# Minibinder design review: replication protein A 14 kDa subunit

## The starting design and how it sits

The starting design is a 92-residue helical minibinder against the 14 kDa subunit of replication protein A. All structures and outcomes here are computed predictions, and none has been measured.

Target sequence: MVDVMELPKSRINASMLSQFIDRPVCFVGRLEKIHPTGKMFILSDGEGKNGTVELMEPLDEEISGIVEVVGRVTAKATIMCSSYVQFREDNNPFDLGLYNEAVKIIHEFPQFFPFRVQNES

Starting binder sequence: QPPAIIKFVLEKMTEVYGEGISLKDALRDILEYAQENAGEFFEEAYEELKDEIDIDDDEDDTEEELRKKMRGLLRLLRGILRKMKEKEEENQ

A model of the two together, with the target as the first chain:
């Protein structure tokens, strides 16, 4: 595992998907629907907008609640999932609205937040 | 460096729920990071707001209270970023 070869992922919400075609992203949302094939599911973001997540292989577990997805945005403005993590909300519900506020701040000031890390050039 | 602090905030928020650290610990880590990496813009703003966002180890803050402190911190950081942008434009 070589750290210098990792491309940075941009944290985005659903309204930004079309601007990030072919780029690595991180998307956090609440599970709304799982397609019957298990190869697609829908997350709603902190503004209540939906992002579609695609999988190479069907889900092999039940998922619910808040899901963090890392993947690449497709030409259709969906996310091809590389990995995902389900958040633990046992006694502490995740505040998607607060998370979305931070995401919007980063994108309001793009001159201060490079969306790509240049590893060694 | 205020921009890096916002990225750190996002990482800590996801660590609370993905890796199981507490919201109080996450907020403490963010404040320590900001203090260690602050430019003059952050130090001035922090002095004005510290009573609103500081963690008191002797108090049992509720999750709601900790979320309010986190929102205050985000508001502070957004204000700092706006001032930094204005200063860059004045140096044109």
């Amino acid at each position: 595992m070589v750290d210098v070869m990792e491309l940075p992922k941009s944290r985005i919400n659903a309204s930004m998907l079309s601007q990030f075609i072919d780029r690595p992203v991180c998307f956090v949302g609440r599970l709304e629907k799982i397609h019957p094939t298990g190869k697609m599911f829908i997350l709603s973001d902190g503004e209540g907008k939906n992002g579609t997540v695609e999988l190479m292989e069907p889900l092999d577990e039940e998922i619910s609640g808040i899901v963090e997805v890392v993947g690449r945005v497709t030409a259709k403005a969906t996310i091809m999932c590389s990995s995902y993590v389900q958040f633990r909300e046992d006694n502490n519900p995740f505040d998607l609205g607060l998370y979305n506020e931070a995401v919007k701040i980063i994108h309001e000031f793009p001159q201060f937040f490079p969306f790509r890390v240049q590893n060694e050039s | 460096q205020p921009p890096a602090i916002i990225k750190f905030v996002l990482e800590k928020m996801t660590e609370v729920y993905g890796e199981g650290i507490s919201l109080k610990d996450a907020l403490r880590d963010i404040l320590e990071y900001a203090q260690e990496n602050a430019g003059e813009f952050f130090e001035e703003a922090y002095e004005e707001l510290k009573d609103e966002i500081d963690i008191d180890d002797d108090e049992d803050d509720t999750e709601e209270e900790l979320r309010k402190k986190m929102r205050g911190l985000l508001r502070l950081l957004r204000g700092i970023l706006r001032k930094m942008k204005e200063k860059e434009e004045e140096n044109q």

Binder helices 1 and 4 lie against a target helix and its flanking loops. Binder Ile6, Leu10, Met13, Met70 and Leu74 cover a hydrophobic strip formed by target Leu98, Tyr99, Ala102, Ile105 and Ile106. At one end, binder Tyr17 sits in the target loop running from Phe87 to Asp95. At the other, binder Leu81 meets target Phe109, Phe112 and Phe113. Binder Arg71 and Arg78 form salt bridges with target Asp95 and Glu108, respectively. Changes always refer to the binder.

## The loops flanking the target helix

The mutant with R67K, R82I and K85L is predicted to associate about as readily as the starting design, which remains the current lead. Binder Lys67 adds a hydrogen bond to the backbone of target Pro93. Binder Ile82 and Leu85 stay against target Phe109, and the leucine also reaches target Gln111 and Phe112, without evident net benefit.

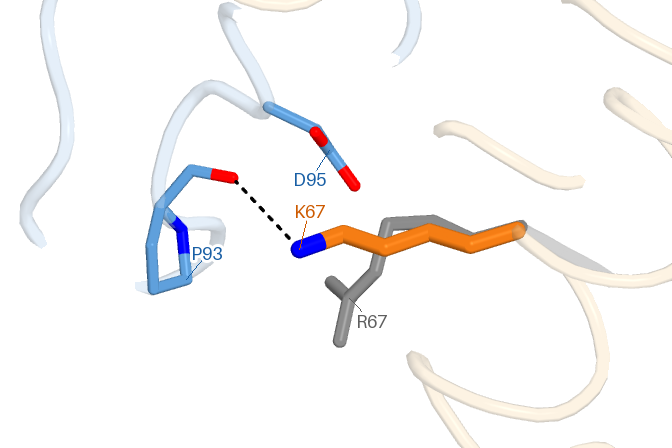
R67K beside target Pro93 and Asp95, with the old side chain gray, the new one orange and target residues blue. The close-ups each come from a single predicted structure, whose polar contacts are dashed; the text goes by what most predictions agree on, which may be fewer bonds.

Y17F, R78E and L81K together give a far less potent binder in the prediction. No reliable bound arrangement emerges, so any explanation rests on the old contacts. Binder position 17 loses its hydroxyl, Glu78 would face the like charge of target Glu108, and binder Lys81 would put a charge among the target's phenylalanines. Any of these could contribute.

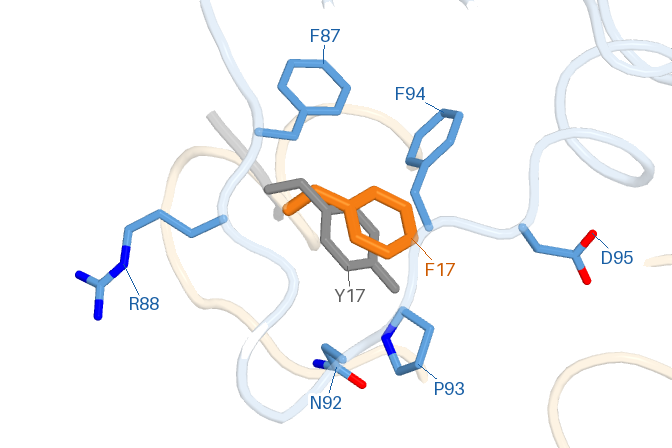
Y17F with target Phe87, Arg88 and Asn92 through Asp95.

Following A4N, K7E and G18K, predicted binding is enhanced, and this mutant becomes the current lead. Where glycine made no steady contact, binder Lys18 lies across target Val85 and Phe87 and forms a salt bridge with target Glu68, despite the nearby positive charge of target Arg11. Binder Asn4 picks up target Phe113 as binder position 7 leaves it. The lysine's packing and charge pairing plausibly help, though its share is not isolated.

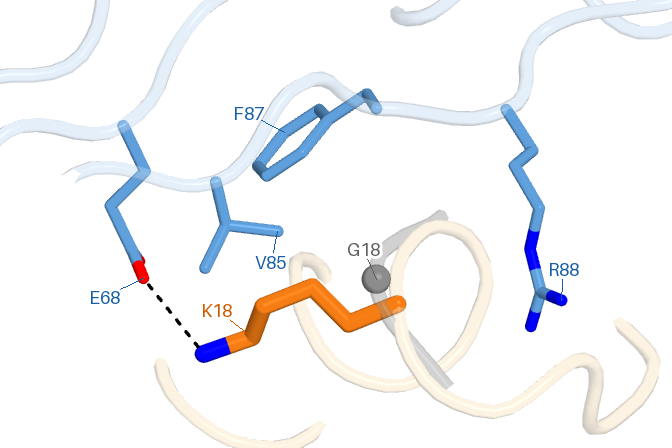
G18K with target Glu68, Val85, Phe87 and Arg88.

Once D57V, E63L and L81V are added, binding is expected to increase, and all three are carried forward. Binder Leu63 rests on target Asn92 without the glutamate's hydrogen bond. Binder Val81 touches target Phe109 and Phe112, where the previous lead's leucine reached only the former, while binder Val57 makes no steady contact. Better nonpolar fit at the ends of the site may explain the gain.

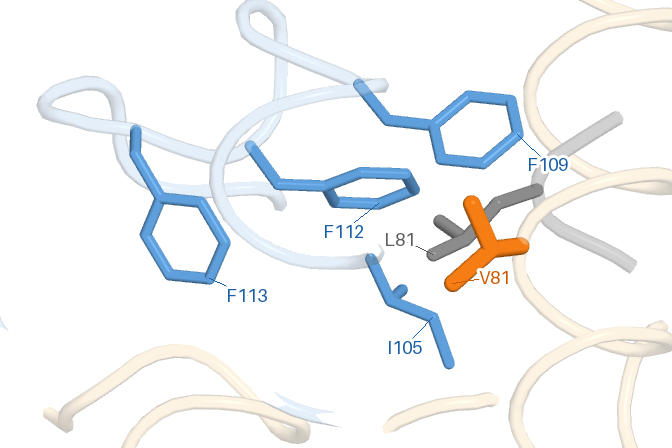
L81V with target Ile105, Phe109, Phe112 and Phe113.

The K18N, L63Y and L74K mutant is modelled to associate far less readily than the current lead. Binder Asn18 trades the salt bridge with target Glu68 for a hydrogen bond. Binder Lys74 only grazes target Leu98 and Glu101, giving up the leucine's contact with target Ala102 and Ile105. Binder Tyr63 touches more of the target loop, but the binder shifts and its Arg67 loses hydrogen bonds there. A charge on the hydrophobic strip is one likely cost.

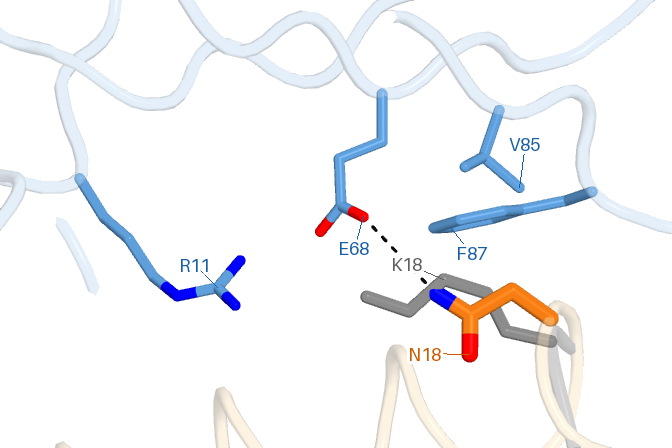
K18N with target Arg11, Glu68, Val85 and Phe87.

Q1I, N37T and L63G are predicted to render the binder far less potent. Binder positions 1 and 37 have no steady target contact before or after, whereas binder Gly63 loses the packing against target Asn92. Glycine may also loosen helix 4, which would fit the lost hydrogen bond between binder Arg67 and the backbone of target Pro93.

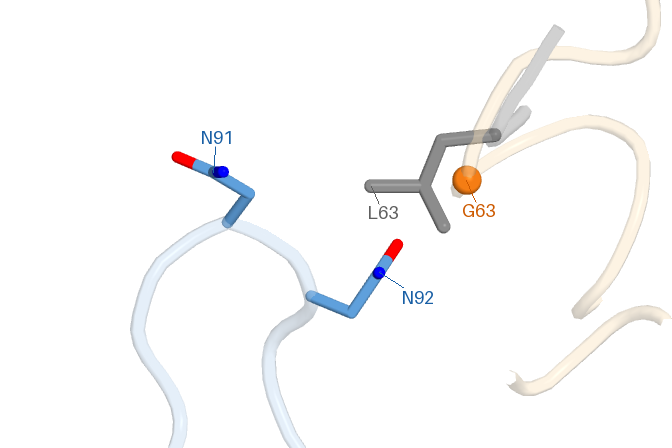
L63G beside target Asn91 and Asn92.

## The hydrophobic strip and its acidic edge

With I6T, computed binding is essentially unaltered, and the current lead stands. Binder Thr6 touches target Ile105 and Ile106 as the isoleucine did, suggesting that a smaller branched side chain suffices.

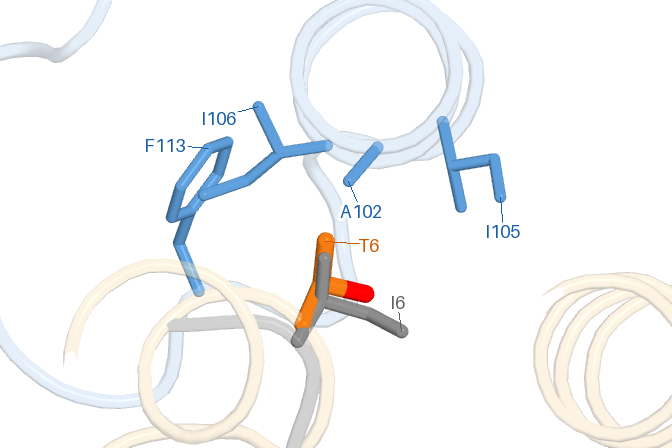
I6T with target Ala102, Ile105, Ile106 and Phe113.

When E11L, M13S and R78F are combined, binding is expected to fall far below that of the current lead. Binder Leu11 cannot keep the salt bridge to target Arg11, and binder Ser13 no longer reaches target Leu98 and Tyr99. Binder Phe78 spreads over more of the target helix than the arginine did, but the added contact does not rescue the combination.

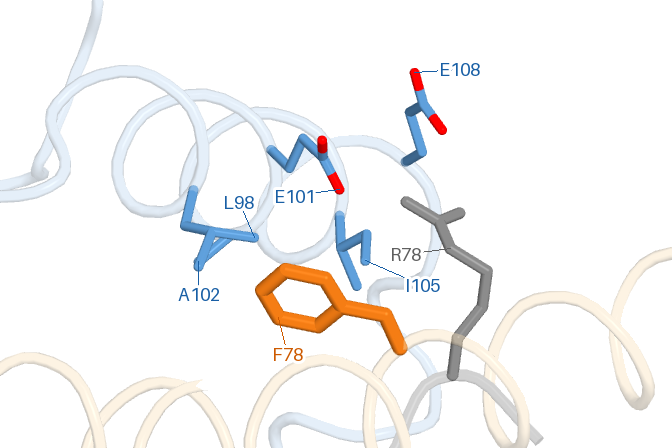
R78F with target Leu98, Glu101, Ala102, Ile105 and Glu108.

The mutant carrying E7F, M13V and E88V is predicted to associate far less readily. Binder Val13 leaves target Leu98 and Tyr99 and merely brushes target Phe94, and the binder changes position. Binder Phe7 stays on target Ile106, while binder Val88 loses a marginal contact with target Gln111. As with serine, short reach at binder position 13 is a plausible cause.

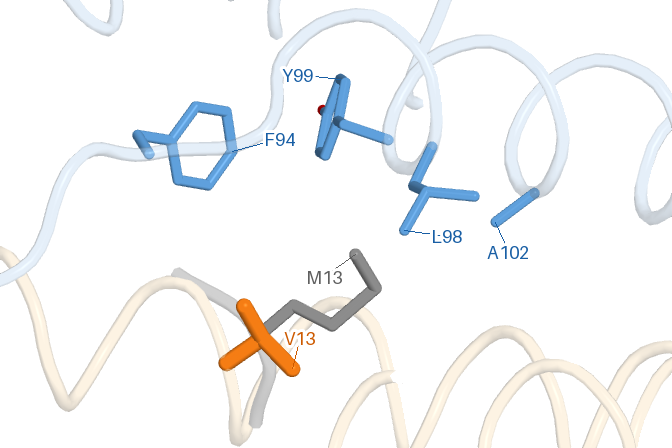
M13V with target Phe94, Leu98, Tyr99 and Ala102.

Q1T, M70I and R71L leave the binder with far lower predicted potency. Binder Ile70 and Leu71 still meet target Leu98, and binder Thr1 makes no steady contact. The clearest loss is the pairing of binder Arg71 with target Asp95 and Glu101, which suggests that this acidic edge needs a positive partner.

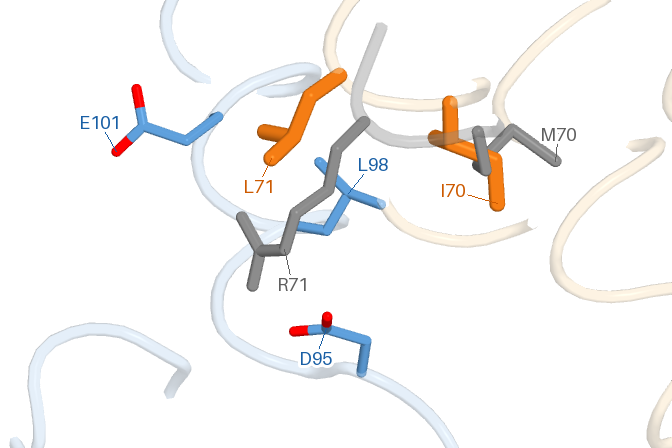
R71L and M70I with target Asp95, Leu98 and Glu101.

## The Asn92 loop and the adjoining target helix

Following Q1E, N4I and Y17Q, modelled binding is greatly reduced. Binder Gln17 keeps hydrogen bonds to the backbone of target Arg88 and Asn92 but loses the ring's packing against target Glu89, Asn92 and Pro93. Binder Ile4 lets go of target Phe113, and binder Glu1 has no steady partner. Losses at either end of the site could be responsible.

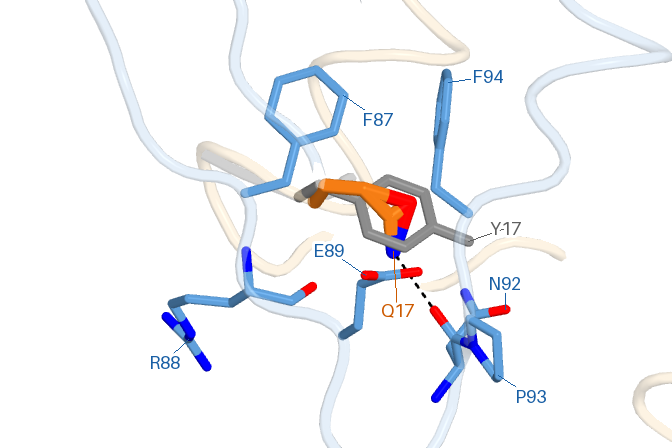
Y17Q with target Phe87 through Glu89 and Asn92 through Phe94.

With R78F alone, binding is expected to decrease relative to the current lead. Binder Phe78 keeps target Ile105 and adds target Ala102, yet binder Ile6 loses target Ile105 and binder Arg71 loses its salt bridge to target Asp95. The ring may disturb neighbouring contacts, and it removes a positive charge near target Glu108.

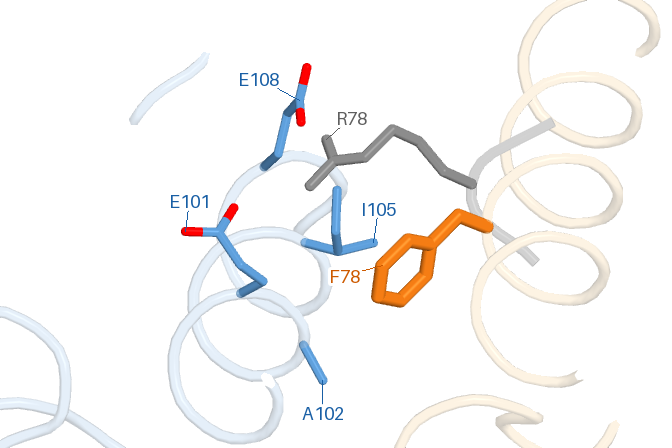
R78F with target Glu101, Ala102, Ile105 and Glu108.

The Q1S, Y17N and V81L mutant is computed to associate about as readily as the current lead, and is not kept. Binder Asn17 packs less widely than tyrosine but hydrogen-bonds to the backbone of target Arg88 and Asn92. Binder Leu81 keeps the valine's partners, and binder Ser1 makes no steady contact. A ring at binder position 17 thus appears dispensable here, perhaps because hydrogen bonding compensates, or because binder Pro3 gains contact with target Phe112 and Phe113.

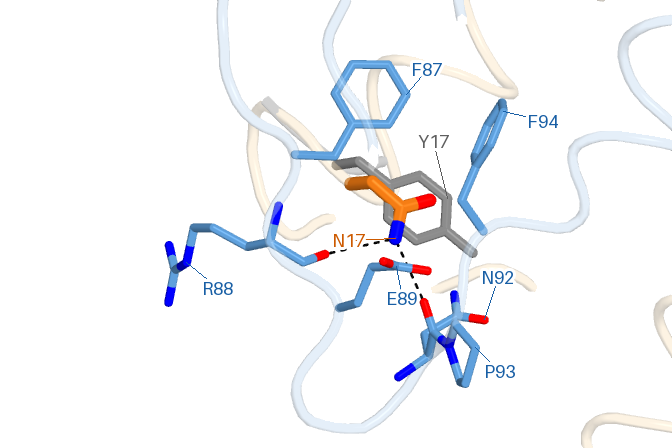
Y17N with target Phe87 through Glu89 and Asn92 through Phe94.

L63Y, L74F and K85E are predicted to make the binder less potent. Binder Tyr63 hydrogen-bonds to the backbone of target Pro93, while binder Arg67 exchanges its hydrogen bonds to that loop for a salt bridge with target Asp95. Binder Phe74 loses target Glu101 and Ile105, and binder Glu85 stays on target Phe109. The larger rings may fit less well than the leucines.

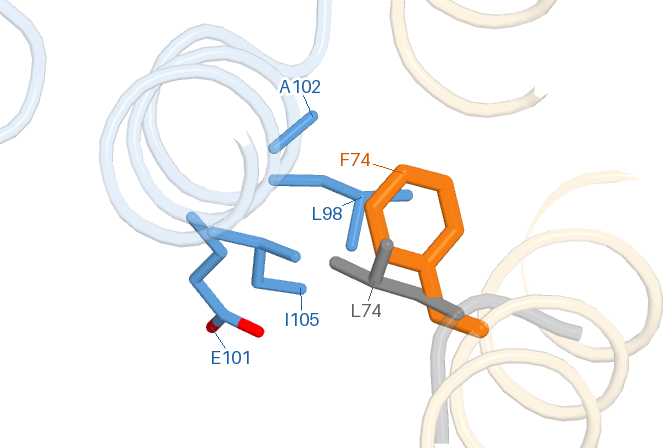
L74F with target Leu98, Glu101, Ala102 and Ile105.

## Binder helix 1 over target Leu98

Following V9F, predicted binding is enhanced, and this mutant becomes the current lead. The valine had no steady target contact, whereas binder Phe9 reaches target Leu98 and Ala102. Binder Met13 also gains target Phe94 and Asp95, although binder Met70 leaves target Leu98. This single change earns the credit, probably because the ring covers nonpolar surface beyond valine's reach.

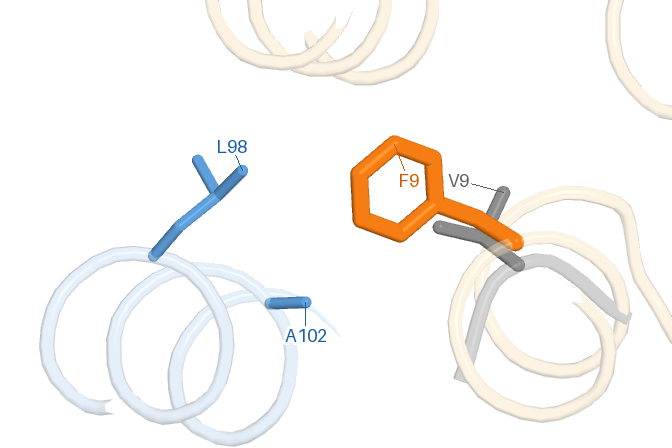
V9F beside target Leu98 and Ala102.

Once M13Q, T62S and V81L are introduced, binding is expected to stay about level, so the current lead is retained. Binder Gln13 loses target Leu98 but keeps target Phe94 and Tyr99 and hydrogen-bonds to the backbone of target Asp95. Binder Leu81 preserves the valine's contacts, and binder position 62 still has no steady partner. Glutamine's methionine-like length may explain the tolerance, possibly helped by binder Phe9 covering target Leu98.

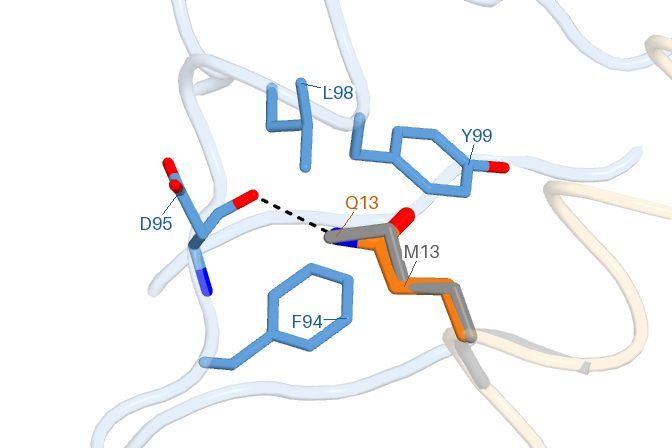
M13Q with target Phe94, Asp95, Leu98 and Tyr99.

## The whole interface

The best design carries A4N, K7E, V9F, G18K, D57V, E63L and L81V. It is predicted to bind far better than the starting design, with a confidently modelled interface.

Final binder sequence: QPPNIIEFFLEKMTEVYKEGISLKDALRDILEYAQENAGEFFEEAYEELKDEIDIDVDEDDTLEELRKKMRGLLRLLRGIVRKMKEKEEENQ

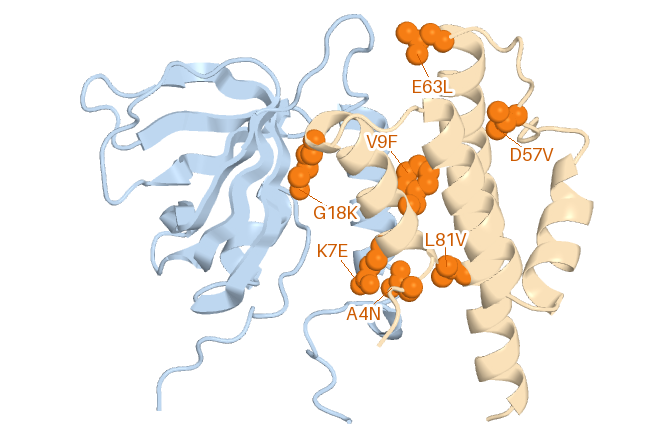
The final complex, with the target pale blue, the binder pale orange and side chains that differ from the start shown as orange spheres.

The predictions favor a hydrophobic centre over target Leu98, Tyr99 and Ala102, with an aromatic ring at binder position 9, leucine at 74 and a long side chain, methionine or glutamine, at 13. Binder Leu10 also sits here but is never varied. Around this centre, they favor positive charges on the binder: Lys18 toward target Glu68, Arg71 toward target Asp95 and Glu101, and Arg78 toward target Glu108. At the ends, binder position 17 suits tyrosine or asparagine bonded to the target loop's backbone, 63 suits leucine, and 81 accepts valine or leucine.

The predictions disfavor phenylalanine at binder position 78. Less certainly, because these changes come only in combinations, they argue against short side chains at 13, glycine at 63, lysine at 74 or 81, and loss of the positive charge at 18 or 71. Extra hydrophobic bulk looks most useful where it reaches the central strip and leaves the surrounding charge pairs intact.